# A nanobody against a bacterial HTH LytTR-type domain-containing protein

The target, an HTH LytTR-type domain-containing protein: MKINEYQQDDILEDRIDFYYRRKTQEVTDILDFLKKHRLRLSGKTNEREILFSLNEVYYFESVDKKIFAYLEHEVVQIDDLRLQDLENAYFELGFIRVNKSTVLNVYKINALKPALNMRVVALLDNGEKIQINRSYKAKFNSFLNMMNQGGF

The starting nanobody, numbered sequentially rather than by an antibody scheme: QVQLVESGGGLVQAGGSLRLSCAASGLTFRLYTMGWFRQAPGKEREFVAAIFSDGNADYADSVKGRFTISRDNSKNTQYLQMNSLKPEDTAVYYCAAGNLFISGEPDDYAYWGQGTQVTVSS

Folding the sequences together gives this model.
Amino acid sequence: MKINEYQQDDILEDRIDFYYRRKTQEVTDILDFLKKHRLRLSGKTNEREILFSLNEVYYFESVDKKIFAYLEHEVVQIDDLRLQDLENAYFELGFIRVNKSTVLNVYKINALKPALNMRVVALLDNGEKIQINRSYKAKFNSFLNMMNQGGF
Amino acid sequence: QVQLVESGGGLVQAGGSLRLSCAASGLTFRLYTMGWFRQAPGKEREFVAAIFSDGNADYADSVKGRFTISRDNSKNTQYLQMNSLKPEDTAVYYCAAGNLFISGEPDDYAYWGQGTQVTVSS
């Protein structure tokens, strides 16, 4: 991949132009990272407001009708959103519902392990474990295959 | 597009060893089960070995103790170390990638390589 960098003092904003022949998995991963980096969310921890990028999110979880974003070192409550809203908004950026309470960032999965009753455990790269329930397994497998084709 | 490319096949005498490699591109390699199948002339394709996303492996009874499957997720590559080779190991060996926690059923593997010939002479 060829990368060119230019500094210009008179431009109005920083820019990236990405040219590719085919939308391969590598191209898709780069585009998703750039899009997620630009997406900012706000939430609260211990009455402190935190801004974070979508790239920092391991998963979203619904607990007692409240939504939490799990980051590398923080758990952040997000107001005014439901789990379905996050699923719908970020599906094309690697976020998928894996059980009733969790929308998971596939890019944060290190490995998948078998569990009883045809269930799957996602081992995240921070050591956490998230269960993919049996009824979500087919949708999850389809999601991985769509990522390989570069199209959602 | 997903691409699986085998290498390392060839001619070897009985009792010898070969190491097969399969380089993968266009998929999220660490999340897939990787497998090896083989097909001898006039026979159906048979399961050889599989390595799951978590690094655990499964083997056909005919190769247990002689073959070792491994994966290197940083290189998107799986390997089959074949020791103590016998003439009955002669076949085309295929790399495959598929659904979670499958091992012996070829219909559960979504992606296949072109194959590499292994010939074991007596």

All structures and binding outcomes described here were computed, and none was measured.

## Asp54Tyr

With Asp54Tyr in CDR2, the binder was predicted to hold the target more avidly than the starting design did. Aspartate had rested against target Lys113 alone, whereas tyrosine covered Leu112, Lys113 and Pro114. Its broad ring probably suited the nonpolar surface of this strand. The candidate became the parent for the next change.

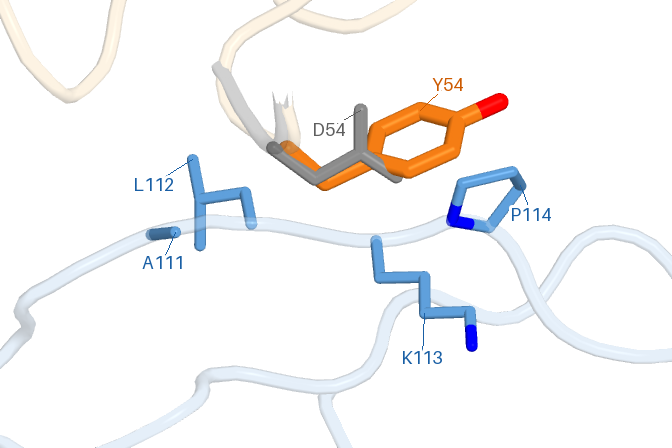
Asp54Tyr, with the old side chain gray, the new one orange, and target Ala111, Leu112, Lys113 and Pro114 blue. Each close-up shows one of several predicted models, with close polar atoms joined by dashes; the text goes by what most predictions agree on, which may be fewer bonds.

## Ser53Thr

Ser53Thr severely compromised predicted affinity and was discarded. This CDR2 serine had lain against target Leu112 and hydrogen-bonded to its backbone. Threonine retained a hydroxyl, so its extra methyl may have lacked room, but no reliable complex emerged to confirm this.

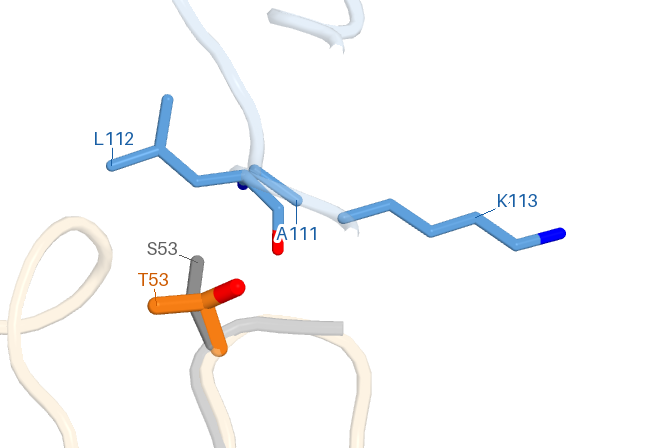
Ser53Thr laid onto the parent's pose, beside target Ala111, Leu112 and Lys113.

## Gly26Leu

Gly26Leu in CDR1 produced much tighter modelled binding and was carried forward. Leucine, like glycine, only grazed target Gln25 and Asn148. Elsewhere, binder Thr28 met target Tyr107, and the backbones of binder Leu27 and Tyr54 gained hydrogen bonds to target Asn148 and Leu112, respectively. Binder Tyr111 lost its bond to Asn148. The benefit was probably indirect, since replacing a flexible glycine can steady a loop.

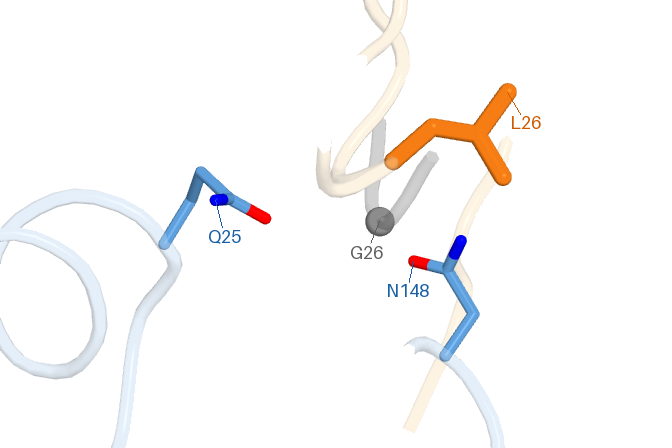
Gly26Leu near target Gln25 and Asn148.

## Asn99Tyr

In the predictions, Asn99Tyr appeared to weaken binding, and the parent stood. The CDR3 asparagine had hydrogen-bonded to target Asn145. Tyrosine instead leaned on target Asn141 and Asn145, and binder Tyr32 also lost its bond to Asn145. Against these amides, packing seemed a poor exchange for hydrogen bonds.

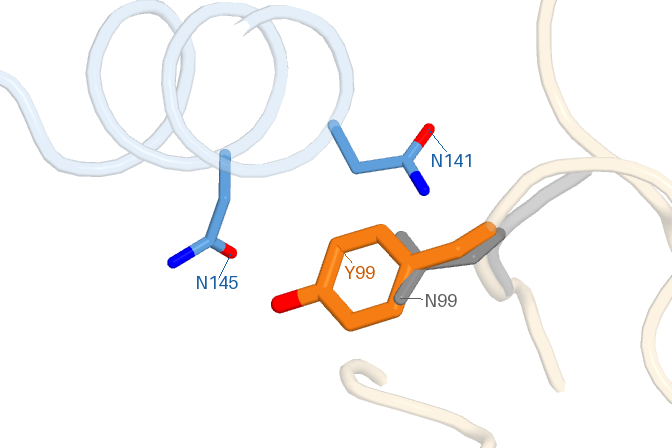
Asn99Tyr beside target Asn141 and Asn145.

## Leu100Asn/Ile102Pro

With Leu100Asn/Ile102Pro in CDR3, computed affinity rose, and both changes were kept. Leucine had touched target Leu112 and Asn141, whereas asparagine hydrogen-bonded to Asn141. Binder Leu31 also gained contact with target Ala111. Position 102 had no lasting contact before or after, though proline may have stiffened the loop. Neither change was tested alone, so the credit could not be divided.

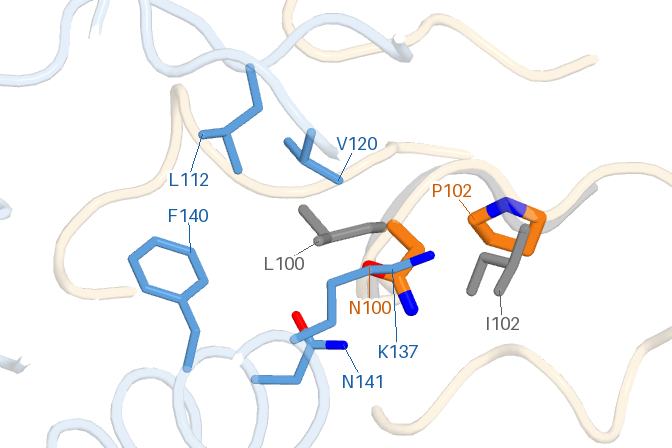
Leu100Asn/Ile102Pro with target Leu112, Val120, Lys137, Phe140 and Asn141.

## Ala110Ser

Ala110Ser was estimated to leave binding about the same and was not adopted. Unlike alanine, the CDR3 serine brushed target Asn145, to which binder Tyr111 gained a hydrogen bond. That bond may have merely replaced one with water.

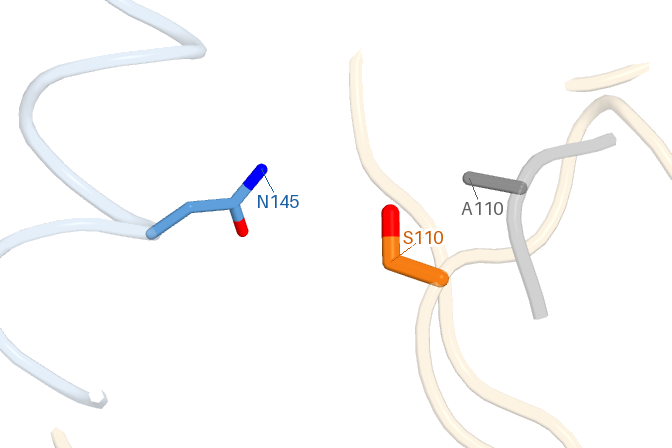
Ala110Ser near target Asn145.

## Ala57Thr

The Ala57Thr candidate was expected to bind about as avidly as the parent, which was retained. Neither side chain at this CDR2 position made steady contact with the target, consistent with the neutral result.

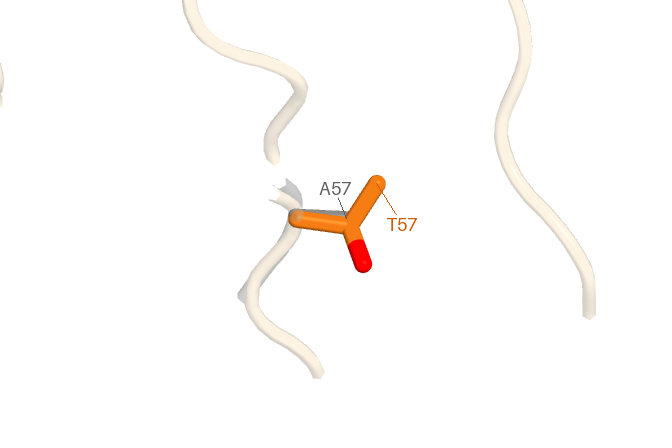
Ala57Thr, with no target residue close enough to draw.

## Ser53His

Ser53His sharply reduced predicted affinity and was dropped. It removed the hydroxyl that had bonded to the backbone of target Leu112, and the candidate could not be placed with confidence. An imidazole ring was plausibly too bulky so near the strand.

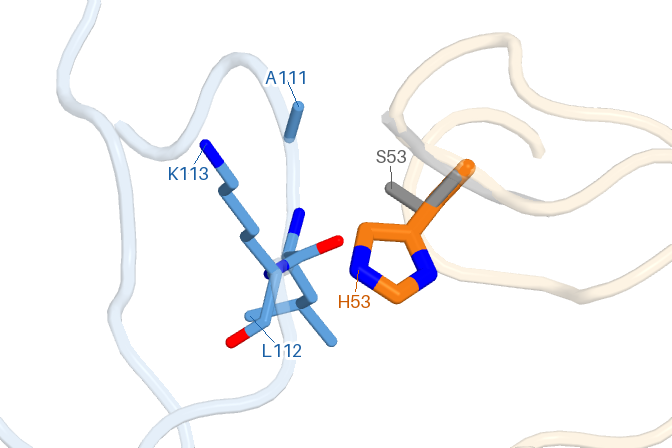
Ser53His laid onto the parent's pose, beside target Ala111, Leu112 and Lys113.

## Leu26Trp/Tyr54Met

Leu26Trp/Tyr54Met gave far weaker modelled binding, and neither change was kept. Tryptophan pressed against target Asn148, which leucine had only skimmed, and binder Thr28 and Tyr32 gained contacts there too. However, CDR1 lost packing against target Tyr107 and Met147. Methionine touched target Lys113 and Leu123 but gave up Pro114 and Leu112, including the backbone hydrogen bond. Either change could have been responsible.

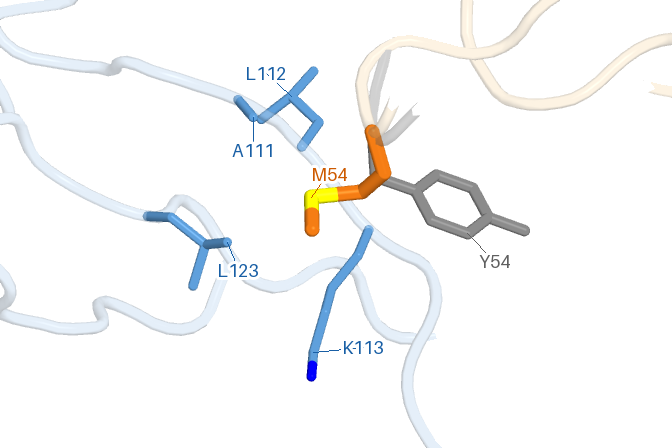
Tyr54Met with the parent laid onto the new pose, beside target Ala111, Leu112, Lys113 and Leu123.

## Ser53Ile

In the calculations, Ser53Ile appeared to impair binding greatly, so serine stayed. Branched and nonpolar, isoleucine could not reproduce the side-chain hydrogen bond to target Leu112. No dependable pose was found, leaving crowding a likely but unconfirmed cause.

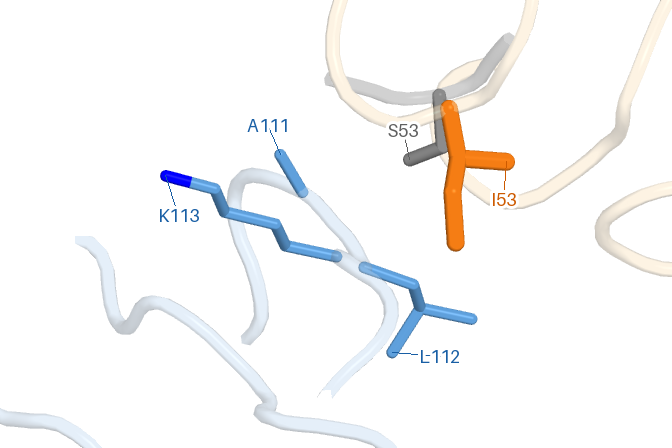
Ser53Ile laid onto the parent's pose, beside target Ala111, Leu112 and Lys113.

## Leu31Val/Tyr111Arg

With Leu31Val/Tyr111Arg, predicted affinity fell, and the pair was set aside. In CDR1, the shorter valine kept target Ile109, Leu112 and Leu144 but lost Ala111. In CDR3, arginine hydrogen-bonded to target Asn145, which tyrosine had scarcely reached. Other contacts shifted around target Val106 and Asn148, and binder Arg30 lost its bonds to the backbone of target Tyr107 and Ile109. The CDR1 losses may have outweighed the gains, though neither change was isolated.

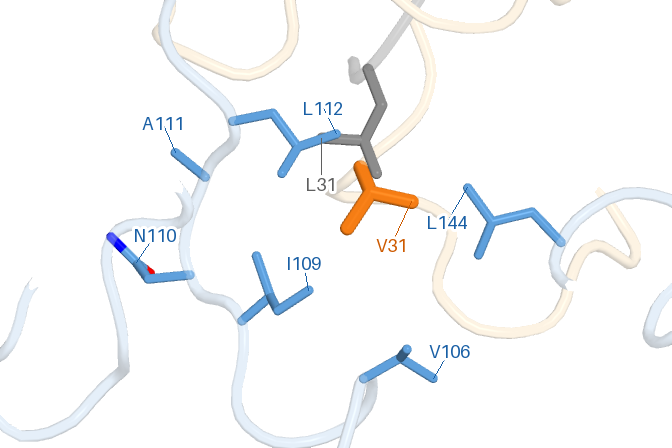
Leu31Val among target Val106, Ile109, Asn110, Ala111, Leu112 and Leu144.

## Tyr54Glu

Tyr54Glu was estimated to diminish binding and was not kept. Glutamate stayed against target Lys113 but lost the packing with Leu112 and Pro114 and the backbone bond to Leu112. Any attraction to the lysine apparently fell short of replacing the ring.

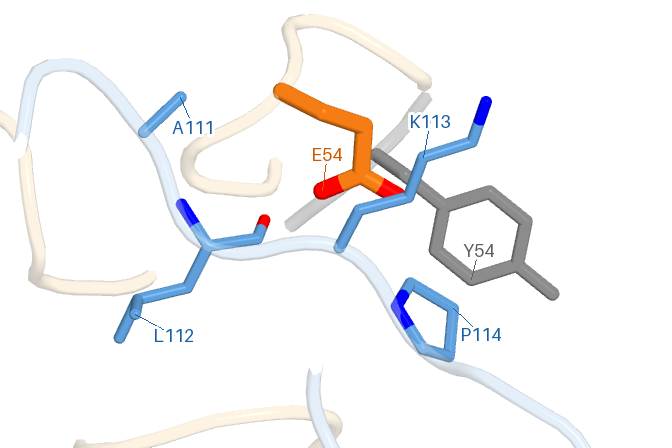
Tyr54Glu beside target Ala111, Leu112, Lys113 and Pro114.

## Tyr32Ser/Phe101Glu

The Tyr32Ser/Phe101Glu candidate was predicted to bind far less avidly than the parent and was rejected. In CDR1, tyrosine had hydrogen-bonded to target Asn145, Asn148 and the Leu144 backbone, whereas serine held none of them. In CDR3, phenylalanine had covered target Leu112, Lys113, Pro114 and Val120, while glutamate only grazed Pro114, Val120 and Lys137.

Binder Tyr54 also lost packing, and binder Thr28 shifted from target Tyr107 to Met147 and Asn148. Both the shortened reach and a charge on a nonpolar patch could have contributed.

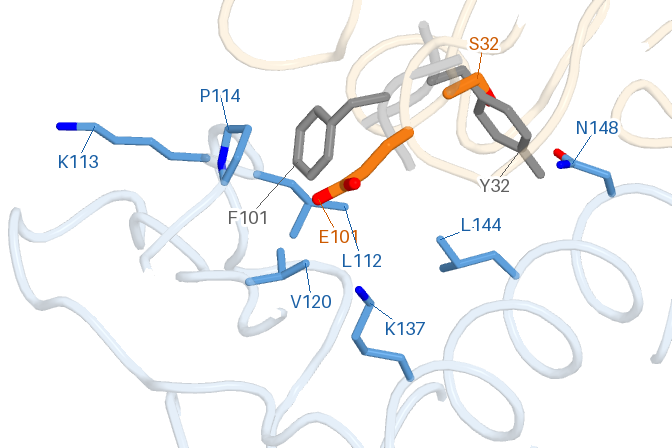
Tyr32Ser/Phe101Glu with target Leu112, Lys113, Pro114, Val120, Lys137, Leu144 and Asn148.

## Tyr54Asp

Tyr54Asp, a return to the starting residue, lowered computed affinity, so tyrosine remained. Aspartate preserved the backbone bond to target Leu112 and the contact with Lys113, but not the packing against Leu112 and Pro114. This pointed to surface coverage as tyrosine's advantage.

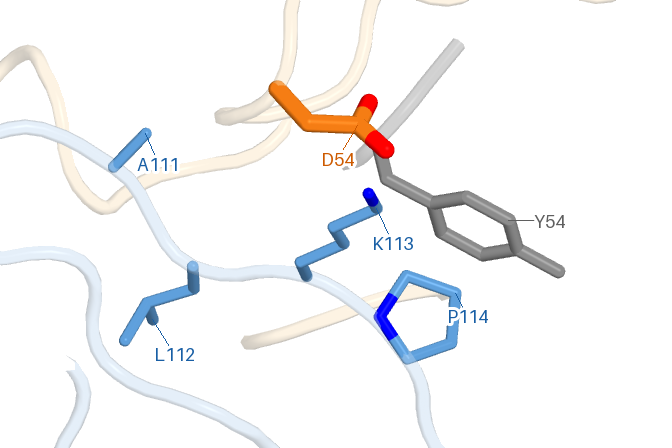
Tyr54Asp beside target Ala111, Leu112, Lys113 and Pro114.

## Tyr32Leu

Tyr32Leu produced weaker modelled binding and was discarded. Leucine lost the hydrogen bonds to target Leu144, Asn145 and Asn148, keeping only a light touch on Asn148. Binder Leu26 and Thr28 gained packing along that helix, although Thr28 left target Tyr107. Nonpolar bulk seemed no substitute for a hydroxyl held out on a long ring.

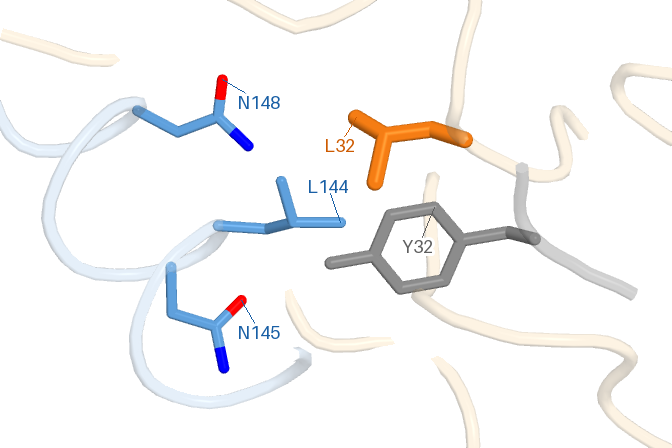
Tyr32Leu facing target Leu144, Asn145 and Asn148.

## Tyr54Arg

In the predictions, Tyr54Arg appeared to compromise binding heavily, and the parent stood. Arginine lay against target Lys113 and Leu123, abandoning Leu112 and Pro114. Its positive charge sat close to that of Lys113, so repulsion probably compounded the loss, despite a new bond from binder Asn99 to the backbone of target Asn141.

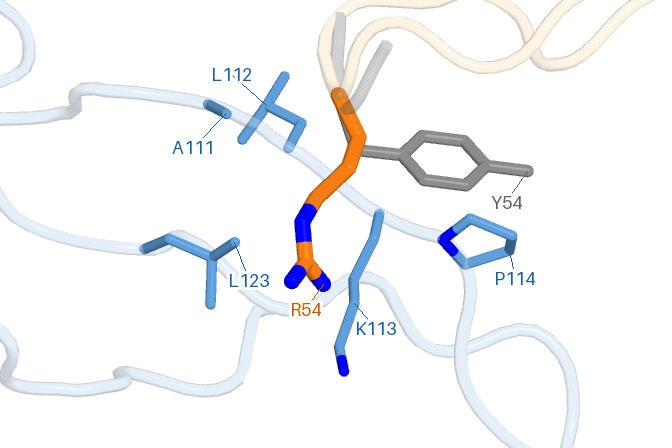
Tyr54Arg with target Ala111, Leu112, Lys113, Pro114 and Leu123.

## Tyr54Ala

With Tyr54Ala, predicted affinity fell steeply, and the change was dropped. Of tyrosine's partners, alanine retained only target Lys113. Binder Leu31 lost target Ala111, while binder Asn99 gained a bond to the backbone of target Asn141. Alanine perhaps fared worse than the acidic residues because it offered neither a ring nor a charge complementary to the lysine.

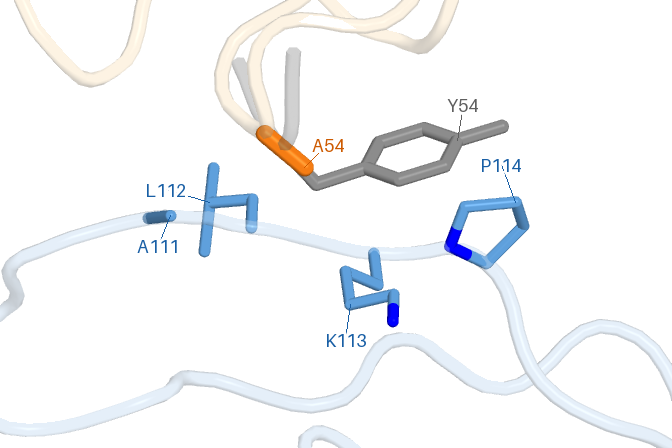
Tyr54Ala beside target Ala111, Leu112, Lys113 and Pro114.

## Leu31Ile/Tyr111Asp

Leu31Ile/Tyr111Asp was estimated to diminish binding greatly and was not adopted. Isoleucine, like valine, lost target Ala111, and aspartate gave up tyrosine's faint contacts with target Asn145 and Asn148. Although binder Thr28 and Asn99 gained contacts, binder Tyr32 lost its bond to target Asn145, and binder Ser53 and Tyr54 no longer packed against target Leu112. Branching near the backbone at position 31 may have unsettled the fit, but the new charge could equally have mattered.

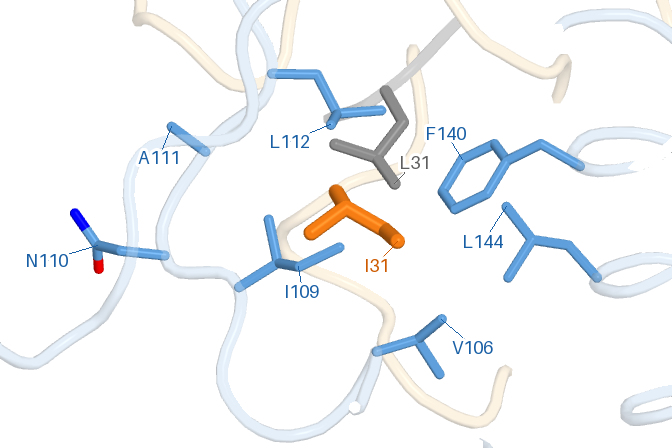
Leu31Ile among target Val106, Ile109, Asn110, Ala111, Leu112, Phe140 and Leu144.

## The resulting design and the target's preferences

The best design carried Gly26Leu/Asp54Tyr/Leu100Asn/Ile102Pro. It had a confidently modelled interface and was predicted to bind far more tightly than the starting nanobody.

Its sequence: QVQLVESGGGLVQAGGSLRLSCAASLLTFRLYTMGWFRQAPGKEREFVAAIFSYGNADYADSVKGRFTISRDNSKNTQYLQMNSLKPEDTAVYYCAAGNNFPSGEPDDYAYWGQGTQVTVSS

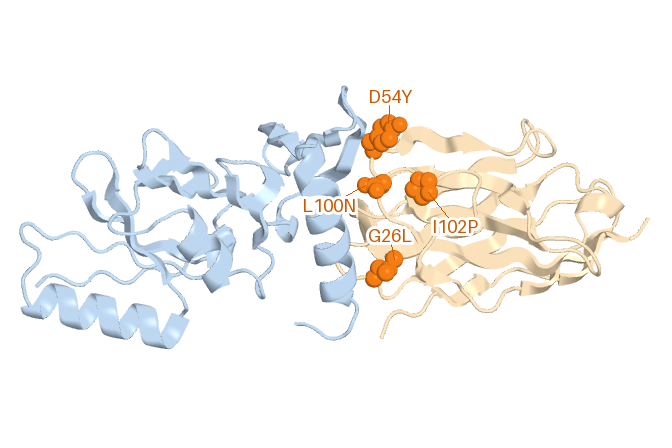
The final complex, with the target pale blue, the binder pale orange and the changed side chains as orange spheres.

Along the target strand from Leu112 to Pro114, the predictions favored a small serine at binder position 53, bonded to the backbone, beside a tyrosine at 54. Binder Phe101 covered the same strand and target Val120, while binder Leu31 bridged to target Leu144. Both seemed worth keeping, although they were altered only in paired changes.

Against the target helix bearing Asn141, Asn145 and Asn148, the predictions favored hydrogen-bonding partners: binder Tyr32, Asn99 and, together with Pro102, Asn100. Binder Arg30, never varied, bonded to the backbone of target Val106, Tyr107 and Ile109. Leucine was strongly preferred to glycine at binder position 26, probably for its effect on loop shape.

The predictions argued against enlarging binder Ser53, trading the hydrogen bonds of Tyr32 or Asn99 for packing, and removing the ring at 54, especially for alanine or for a positive charge beside target Lys113.